Mutations at a nanobody interface with a glutaredoxin domain

The starting design was a nanobody modelled against a glutaredoxin domain-containing protein from Verrucomicrobiota. Its CDR3 lay along a target strand and neighbouring loops, while CDR2 rested against a helix. All structures and binding effects were computed, with a model scoring each interface, and none was measured.

Target: MRLVSMTPILYVKMGCPYCKAATDYLDERGIGYEKVDVRGSDSGMKKLQDLSGQTKTPTMDWNGEVLADFGTDELEEFLKDKVAA

Starting nanobody: QVQLVESGGSLVQPGGSLRLSCAASGRTSSINVMGWFRQAPGKEREFVAAITSLGGTINYADSAKGRFTLSRDNTKNTVYLQMNSLKPDDTAVYYCAALKVPTRNVENVPYDYWGQGTQVTVSS

Predicted complex (target, then binder):
Amino acid sequence: MRLVSMTPILYVKMGCPYCKAATDYLDERGIGYEKVDVRGSDSGMKKLQDLSGQTKTPTMDWNGEVLADFGTDELEEFLKDKVAA
Amino acid sequence: QVQLVESGGSLVQPGGSLRLSCAASGRTSSINVMGWFRQAPGKEREFVAAITSLGGTINYADSAKGRFTLSRDNTKNTVYLQMNSLKPDDTAVYYCAALKVPTRNVENVPYDYWGQGTQVTVSS
Repeated sequence: MRLVSMTPILYVKMGCPYCKAATDYLDERGIGYEKVDVRGSDSGMKKLQDLSGQTKTPTMDWNGEVLADFGTDELEEFLKDKVAA
Repeated sequence: QVQLVESGGSLVQPGGSLRLSCAASGRTSSINVMGWFRQAPGKEREFVAAITSLGGTINYADSAKGRFTLSRDNTKNTVYLQMNSLKPDDTAVYYCAALKVPTRNVENVPYDYWGQGTQVTVSS
């Protein structure tokens, strides 16, 4: 259970197709996360900018490791060493 | 932390070719994007090309497509910009830059580390 102790945070915007692809990818694989909709949260938008230097979504904060403005190919590669099979 | 050193800038004739190199040293494991920007006198600095460690994706500005090729050595600490069919409009100081956060958005984000620049001059 190498990765069970932390809940990653996924920053999204309502209606973003890449955001839906990211949540679908995570949900299908049973990977837990907290979702922050930055259009509904000024503090969420600020955290997104502080983490990534941009406002694009989806952006993942995996226990301090950040992946910004990604598609599912990038997400899969990013998660290879973080999620046991 | 990370130092970037460019080389290869020179005076060339229109239609000529030039290869720029950028070597990274220091805490290079923290780098996830390496690329090139350029700035001509009196103009804003503009994106040229960048390569991501995640997936190895290469992005080019429209002005570079078809003429410039970005590559990375096997150690991933050095990137090269092969510039062909050079035009006077390519005259600029070319800067190597590196970004810690992996992202597809390599063009419009602030980069964390910058080299000193290398001058490319294409005489008409």

Residues are numbered sequentially along each chain, without an antibody numbering scheme.

The first mutant was L54F+T103M+P110L. In CDR2, Leu54 had packed against the target's helical Glu74, Glu77 and Phe78. In CDR3, Thr103 had hydrogen-bonded to target Gln54 and the Ala68 backbone, and Pro110 had grazed target Gly53. The combination was predicted to be deleterious. No reliable pose emerged, and no single mutation could be blamed.

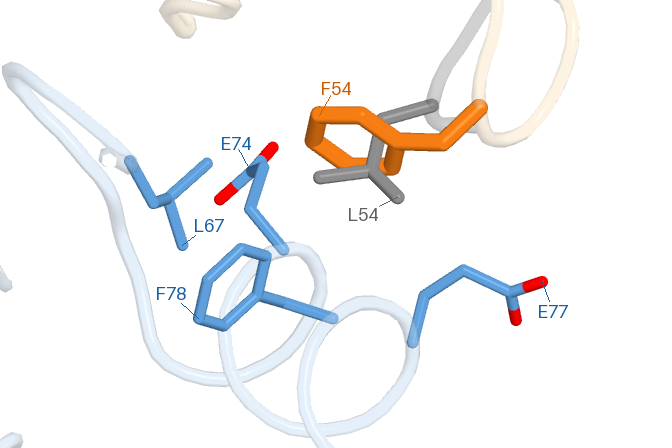
L54F beside target Leu67, Glu74, Glu77 and Phe78, with the old side chain gray, the new one orange and target residues blue. These views use one predicted model apiece and draw its polar contacts as dashes; the description keeps to bonds found in a majority of the models.

N105K replaced a CDR3 asparagine that hydrogen-bonded to target Gln54 and lay against Lys56 and Asp69. The modelled interaction became far weaker. The mutant could not be placed confidently, perhaps because a longer, positive side chain was unwelcome beside the target's Lys56.

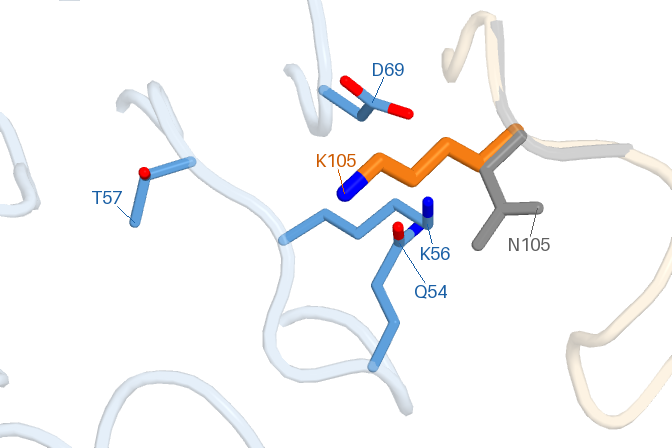
N105K laid onto the earlier pose, near target Gln54, Lys56 and Asp69.

L54S shortened the leucine resting on the target helix and was predicted to impair binding. Serine only brushed target Glu77, and the binder's Arg104 and Asn105 lost hydrogen bonds to target Tyr18 and Gln54, respectively. A small polar group probably covered too little of the helix.

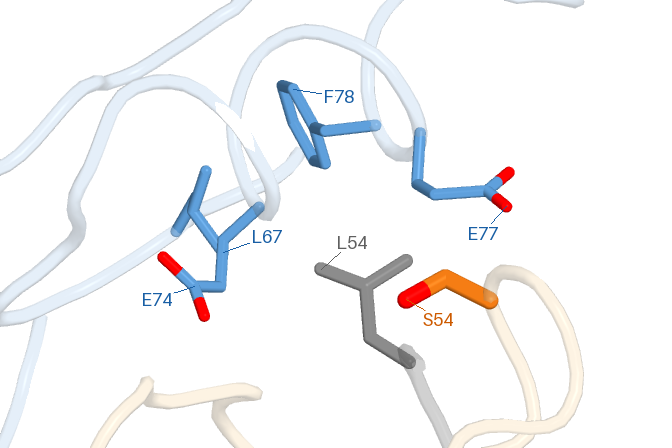
L54S near target Glu74, Glu77 and Phe78.

P102W changed a CDR3 proline that packed on target Val66 and Leu67 and formed a backbone hydrogen bond with Ala68. It was superior by the score and became the best design so far. Tryptophan packed on target Leu67, Phe70 and Glu74 and added a backbone bond to Val66, although the binder's Arg104 lost contact with target Tyr18. The gain plausibly came from burying a large ring and supplying the backbone NH that proline lacks.

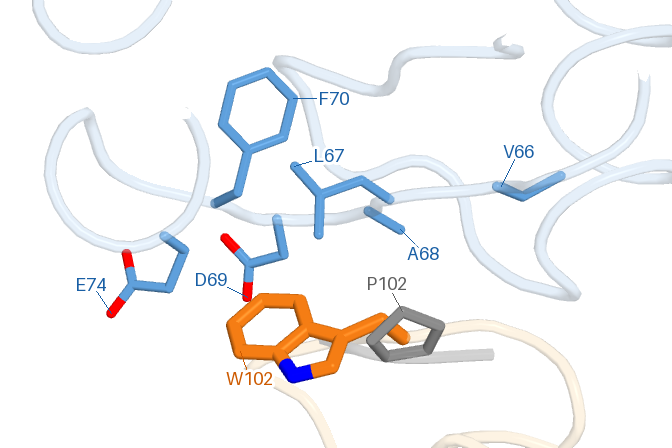
P102W among target Val66, Leu67, Ala68, Phe70 and Glu74.

V101M altered the adjacent valine, which now touched target Ser52 and Val66. The mutation was predicted to be beneficial and was carried forward. Methionine kept those contacts and also reached target Ala68, suggesting that a longer, flexible side chain fitted this surface better.

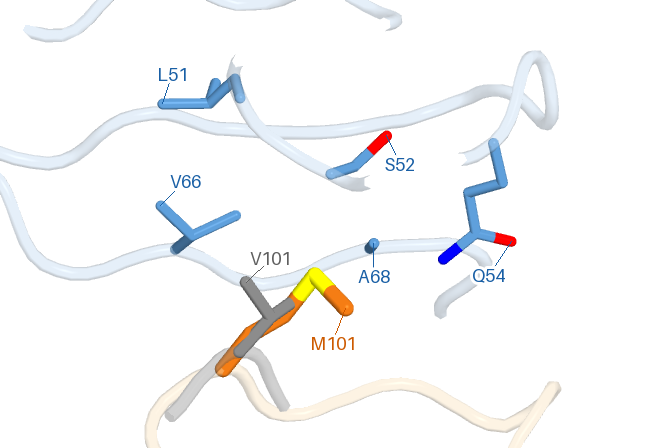
V101M near target Ser52, Val66 and Ala68.

L54I exchanged the leucine on the target helix for its isomer. The modelled interaction grew stronger, making this the best design so far. Isoleucine touched the same helix residues, while the binder's Pro110 regained packing on target Gly53. Branching nearer the backbone may have improved the fit, but the contacts offered little explanation.

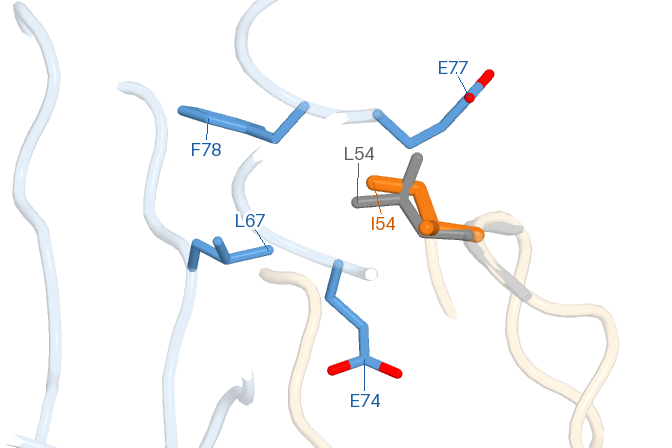
L54I against target Glu74, Glu77 and Phe78.

T103A trimmed the threonine that hydrogen-bonded to target Gln54 and packed on Ala68. This mutant was far inferior by the score. Alanine scarcely reached either residue, and the binder's Asn105 exchanged its hydrogen bond to target Gln54 for one involving the backbone. The threonine hydroxyl probably helped organise this polar patch.

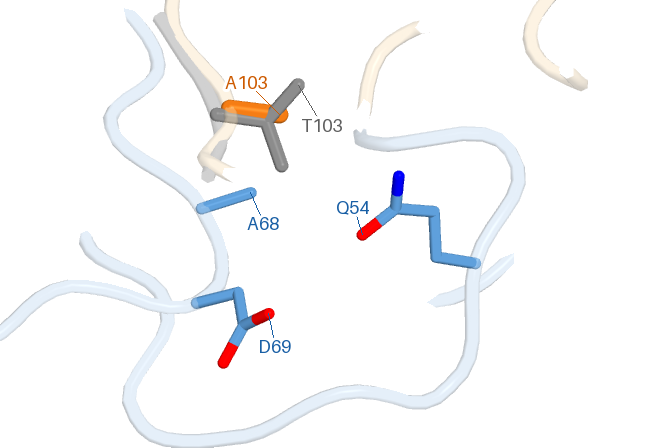
T103A near target Gln54 and Ala68.

M101V reverted the methionine lying on target Ser52 and Val66, and was predicted to be deleterious. Valine retained both contacts, so the loss was not readily explained, though it agreed with the earlier preference for methionine.

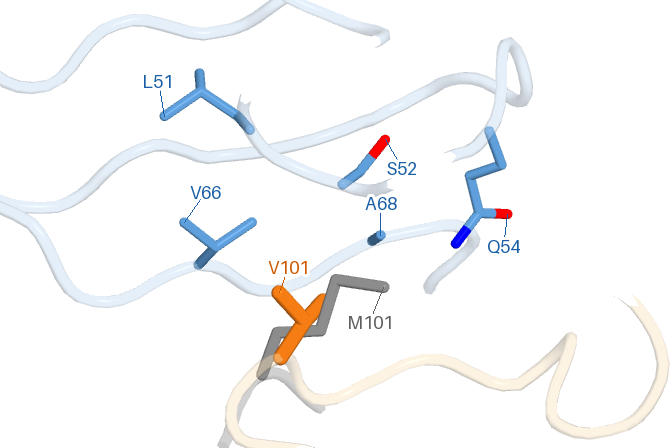
M101V near target Ser52, Val66 and Ala68.

M101V+W102Y+D112Q combined that reversion with changes to Trp102, which packed on target Leu67, Phe70 and Glu74, and CDR3 Asp112, which had no stable target contact. Predicted binding was severely impaired. No dependable pose was obtained, and the reversion may have explained only part of the loss.

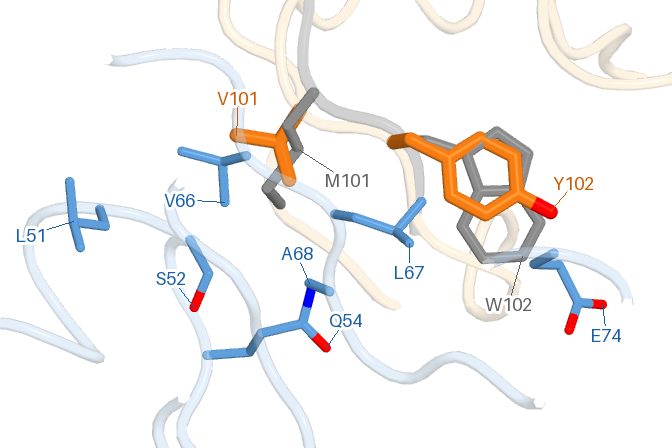
W102Y and M101V near target Ser52, Val66, Leu67 and Glu74.

T103I replaced the threonine contacting target Gln54 and Ala68 with another branched residue. The modelled interaction weakened sharply. The pose was uncertain, possibly because isoleucine added bulk while removing the hydroxyl.

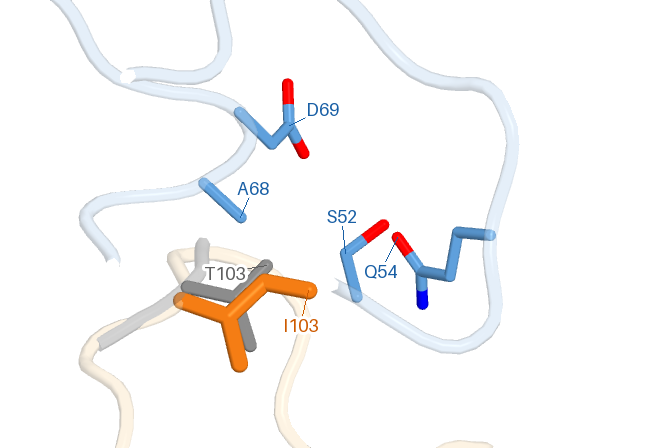
T103I near target Gln54, Ala68 and Asp69.

W102Y, made alone, altered the ring packed against target Leu67, Phe70 and Glu74. It was predicted to be strongly deleterious. Tyrosine preserved that packing and the backbone bonds, so the contacts did not account for the drop, although its smaller ring may have filled the space less completely.

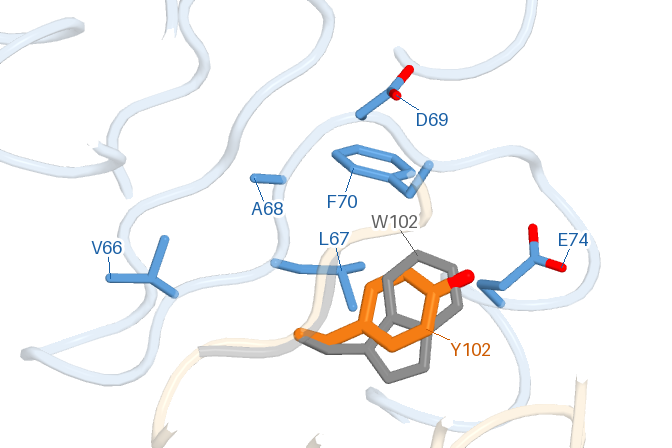
W102Y among target Leu67, Phe70 and Glu74.

T103H put an imidazole where threonine had met target Gln54 and Ala68. By the score, the mutant was markedly inferior. It had no trustworthy pose. Since histidine can also form hydrogen bonds, the position seemed to require threonine's compact shape as well as its polarity.

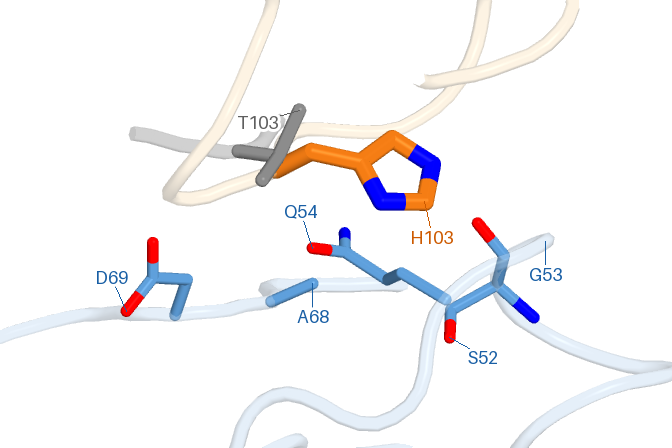
T103H laid onto the earlier pose, near target Gln54 and Ala68.

I54L+M101V+W102K changed the residues packed on the target helix, on target Ser52 and Val66, and on target Leu67, Phe70 and Glu74, respectively. Together they were predicted to impair binding greatly. Leucine kept the helix contacts, but valine lost target Val66. Lysine left target Phe70 and Glu74, formed a salt bridge with Glu65 and approached the like-charged Lys82. The salt bridge evidently did not offset the combined losses, which could not be apportioned.

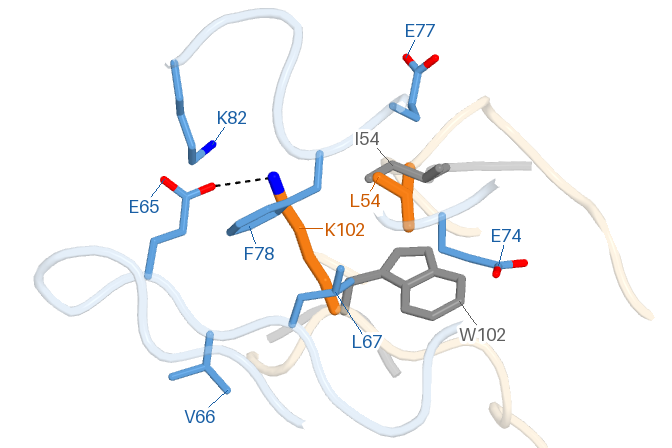
W102K and I54L near target Glu65, Leu67, Phe78 and Lys82.

G55F+V106T+N108S altered CDR2 Gly55 and CDR3 Val106, neither in steady contact with the target, and CDR3 Asn108, which skimmed target Gly53. The combination was predicted to improve binding and became the best design so far. Phenylalanine packed along the helix on target Asp73, Glu74 and Glu77, while Thr106 made no steady contact and Ser108 remained marginal. The added packing was a plausible cause, but no mutant isolated it.

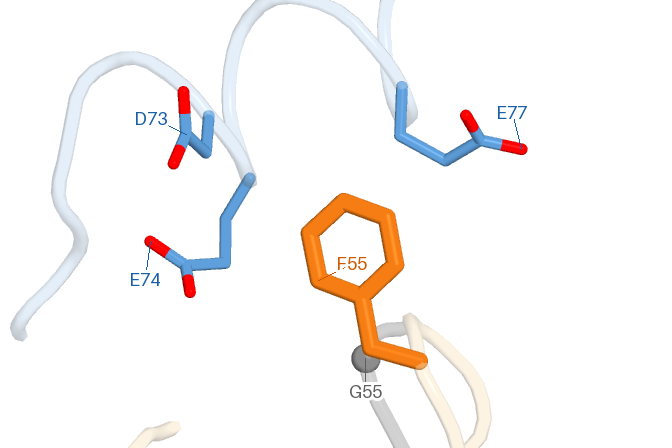
G55F against target Asp73, Glu74 and Glu77.

W102Y was tested in this new background, where tryptophan still lay on target Leu67, Phe70 and Glu74. The modelled interaction became weaker. Tyrosine hydrogen-bonded to target Glu74 but lost Phe70, and the binder's Ile54 and Phe55 lost packing on target Phe78 and Glu77, respectively. The larger indole again appeared to fit better.

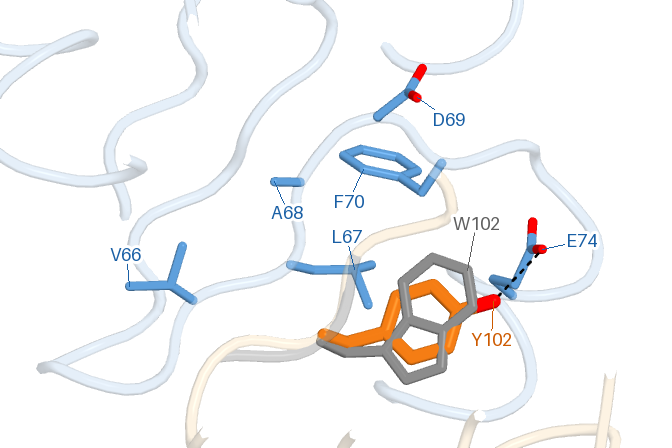
W102Y near target Leu67, Phe70 and Glu74.

R104G removed a CDR3 side chain that formed a salt bridge with target Glu74, from a residue also hydrogen-bonded to the Ala68 and Asp69 backbone. The predicted effect was severely deleterious. No convincing pose remained, perhaps because glycine both removed the charge pairing and loosened the loop.

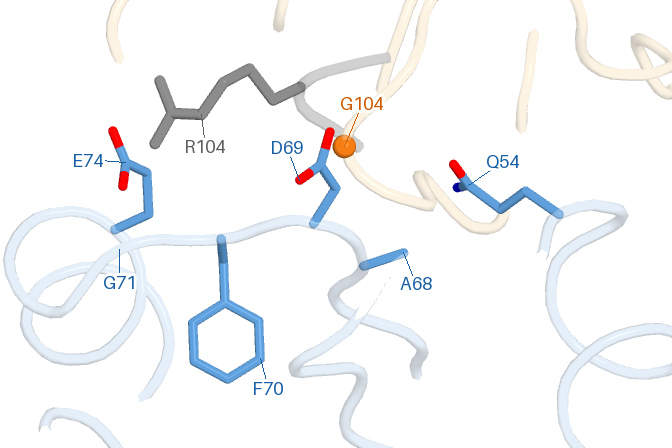
R104G laid onto the earlier pose, near target Ala68, Asp69 and Glu74.

The best design overall carried L54I+G55F+V101M+P102W+V106T+N108S. It was far superior to the start by the score, and its interface was confidently predicted.

Final nanobody: QVQLVESGGSLVQPGGSLRLSCAASGRTSSINVMGWFRQAPGKEREFVAAITSIFGTINYADSAKGRFTLSRDNTKNTVYLQMNSLKPDDTAVYYCAALKMWTRNTESVPYDYWGQGTQVTVSS

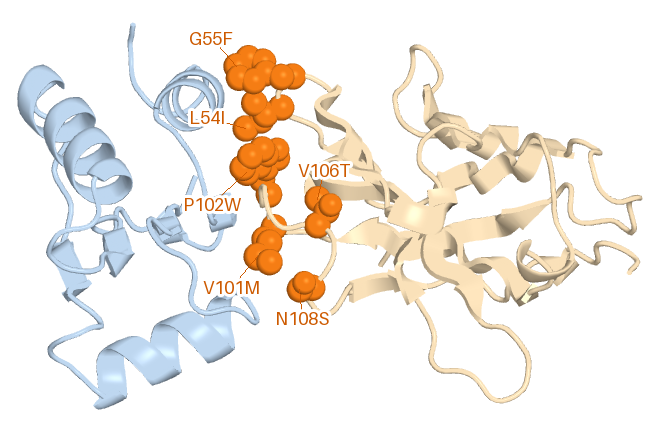
The final complex, with the target pale blue, the binder pale orange and side chains differing from the start as orange spheres.

The predictions favoured a CDR3 whose backbone paired with target Val66 and Ala68, with methionine at binder position 101 covering target Ser52 and Val66, and tryptophan at 102 between strand and helix. The target's polar loops suited the binder's compact Thr103 and Asn105, both bonded to target Gln54, while Arg104 supplied a positive partner for target Glu74. On the helix, the models preferred isoleucine at binder position 54 and, less certainly, phenylalanine at 55. Choices to avoid, on these predictions, were serine at 54, valine at 101, proline or tyrosine at 102, smaller or bulkier replacements for Thr103, glycine at 104 and lysine at 105.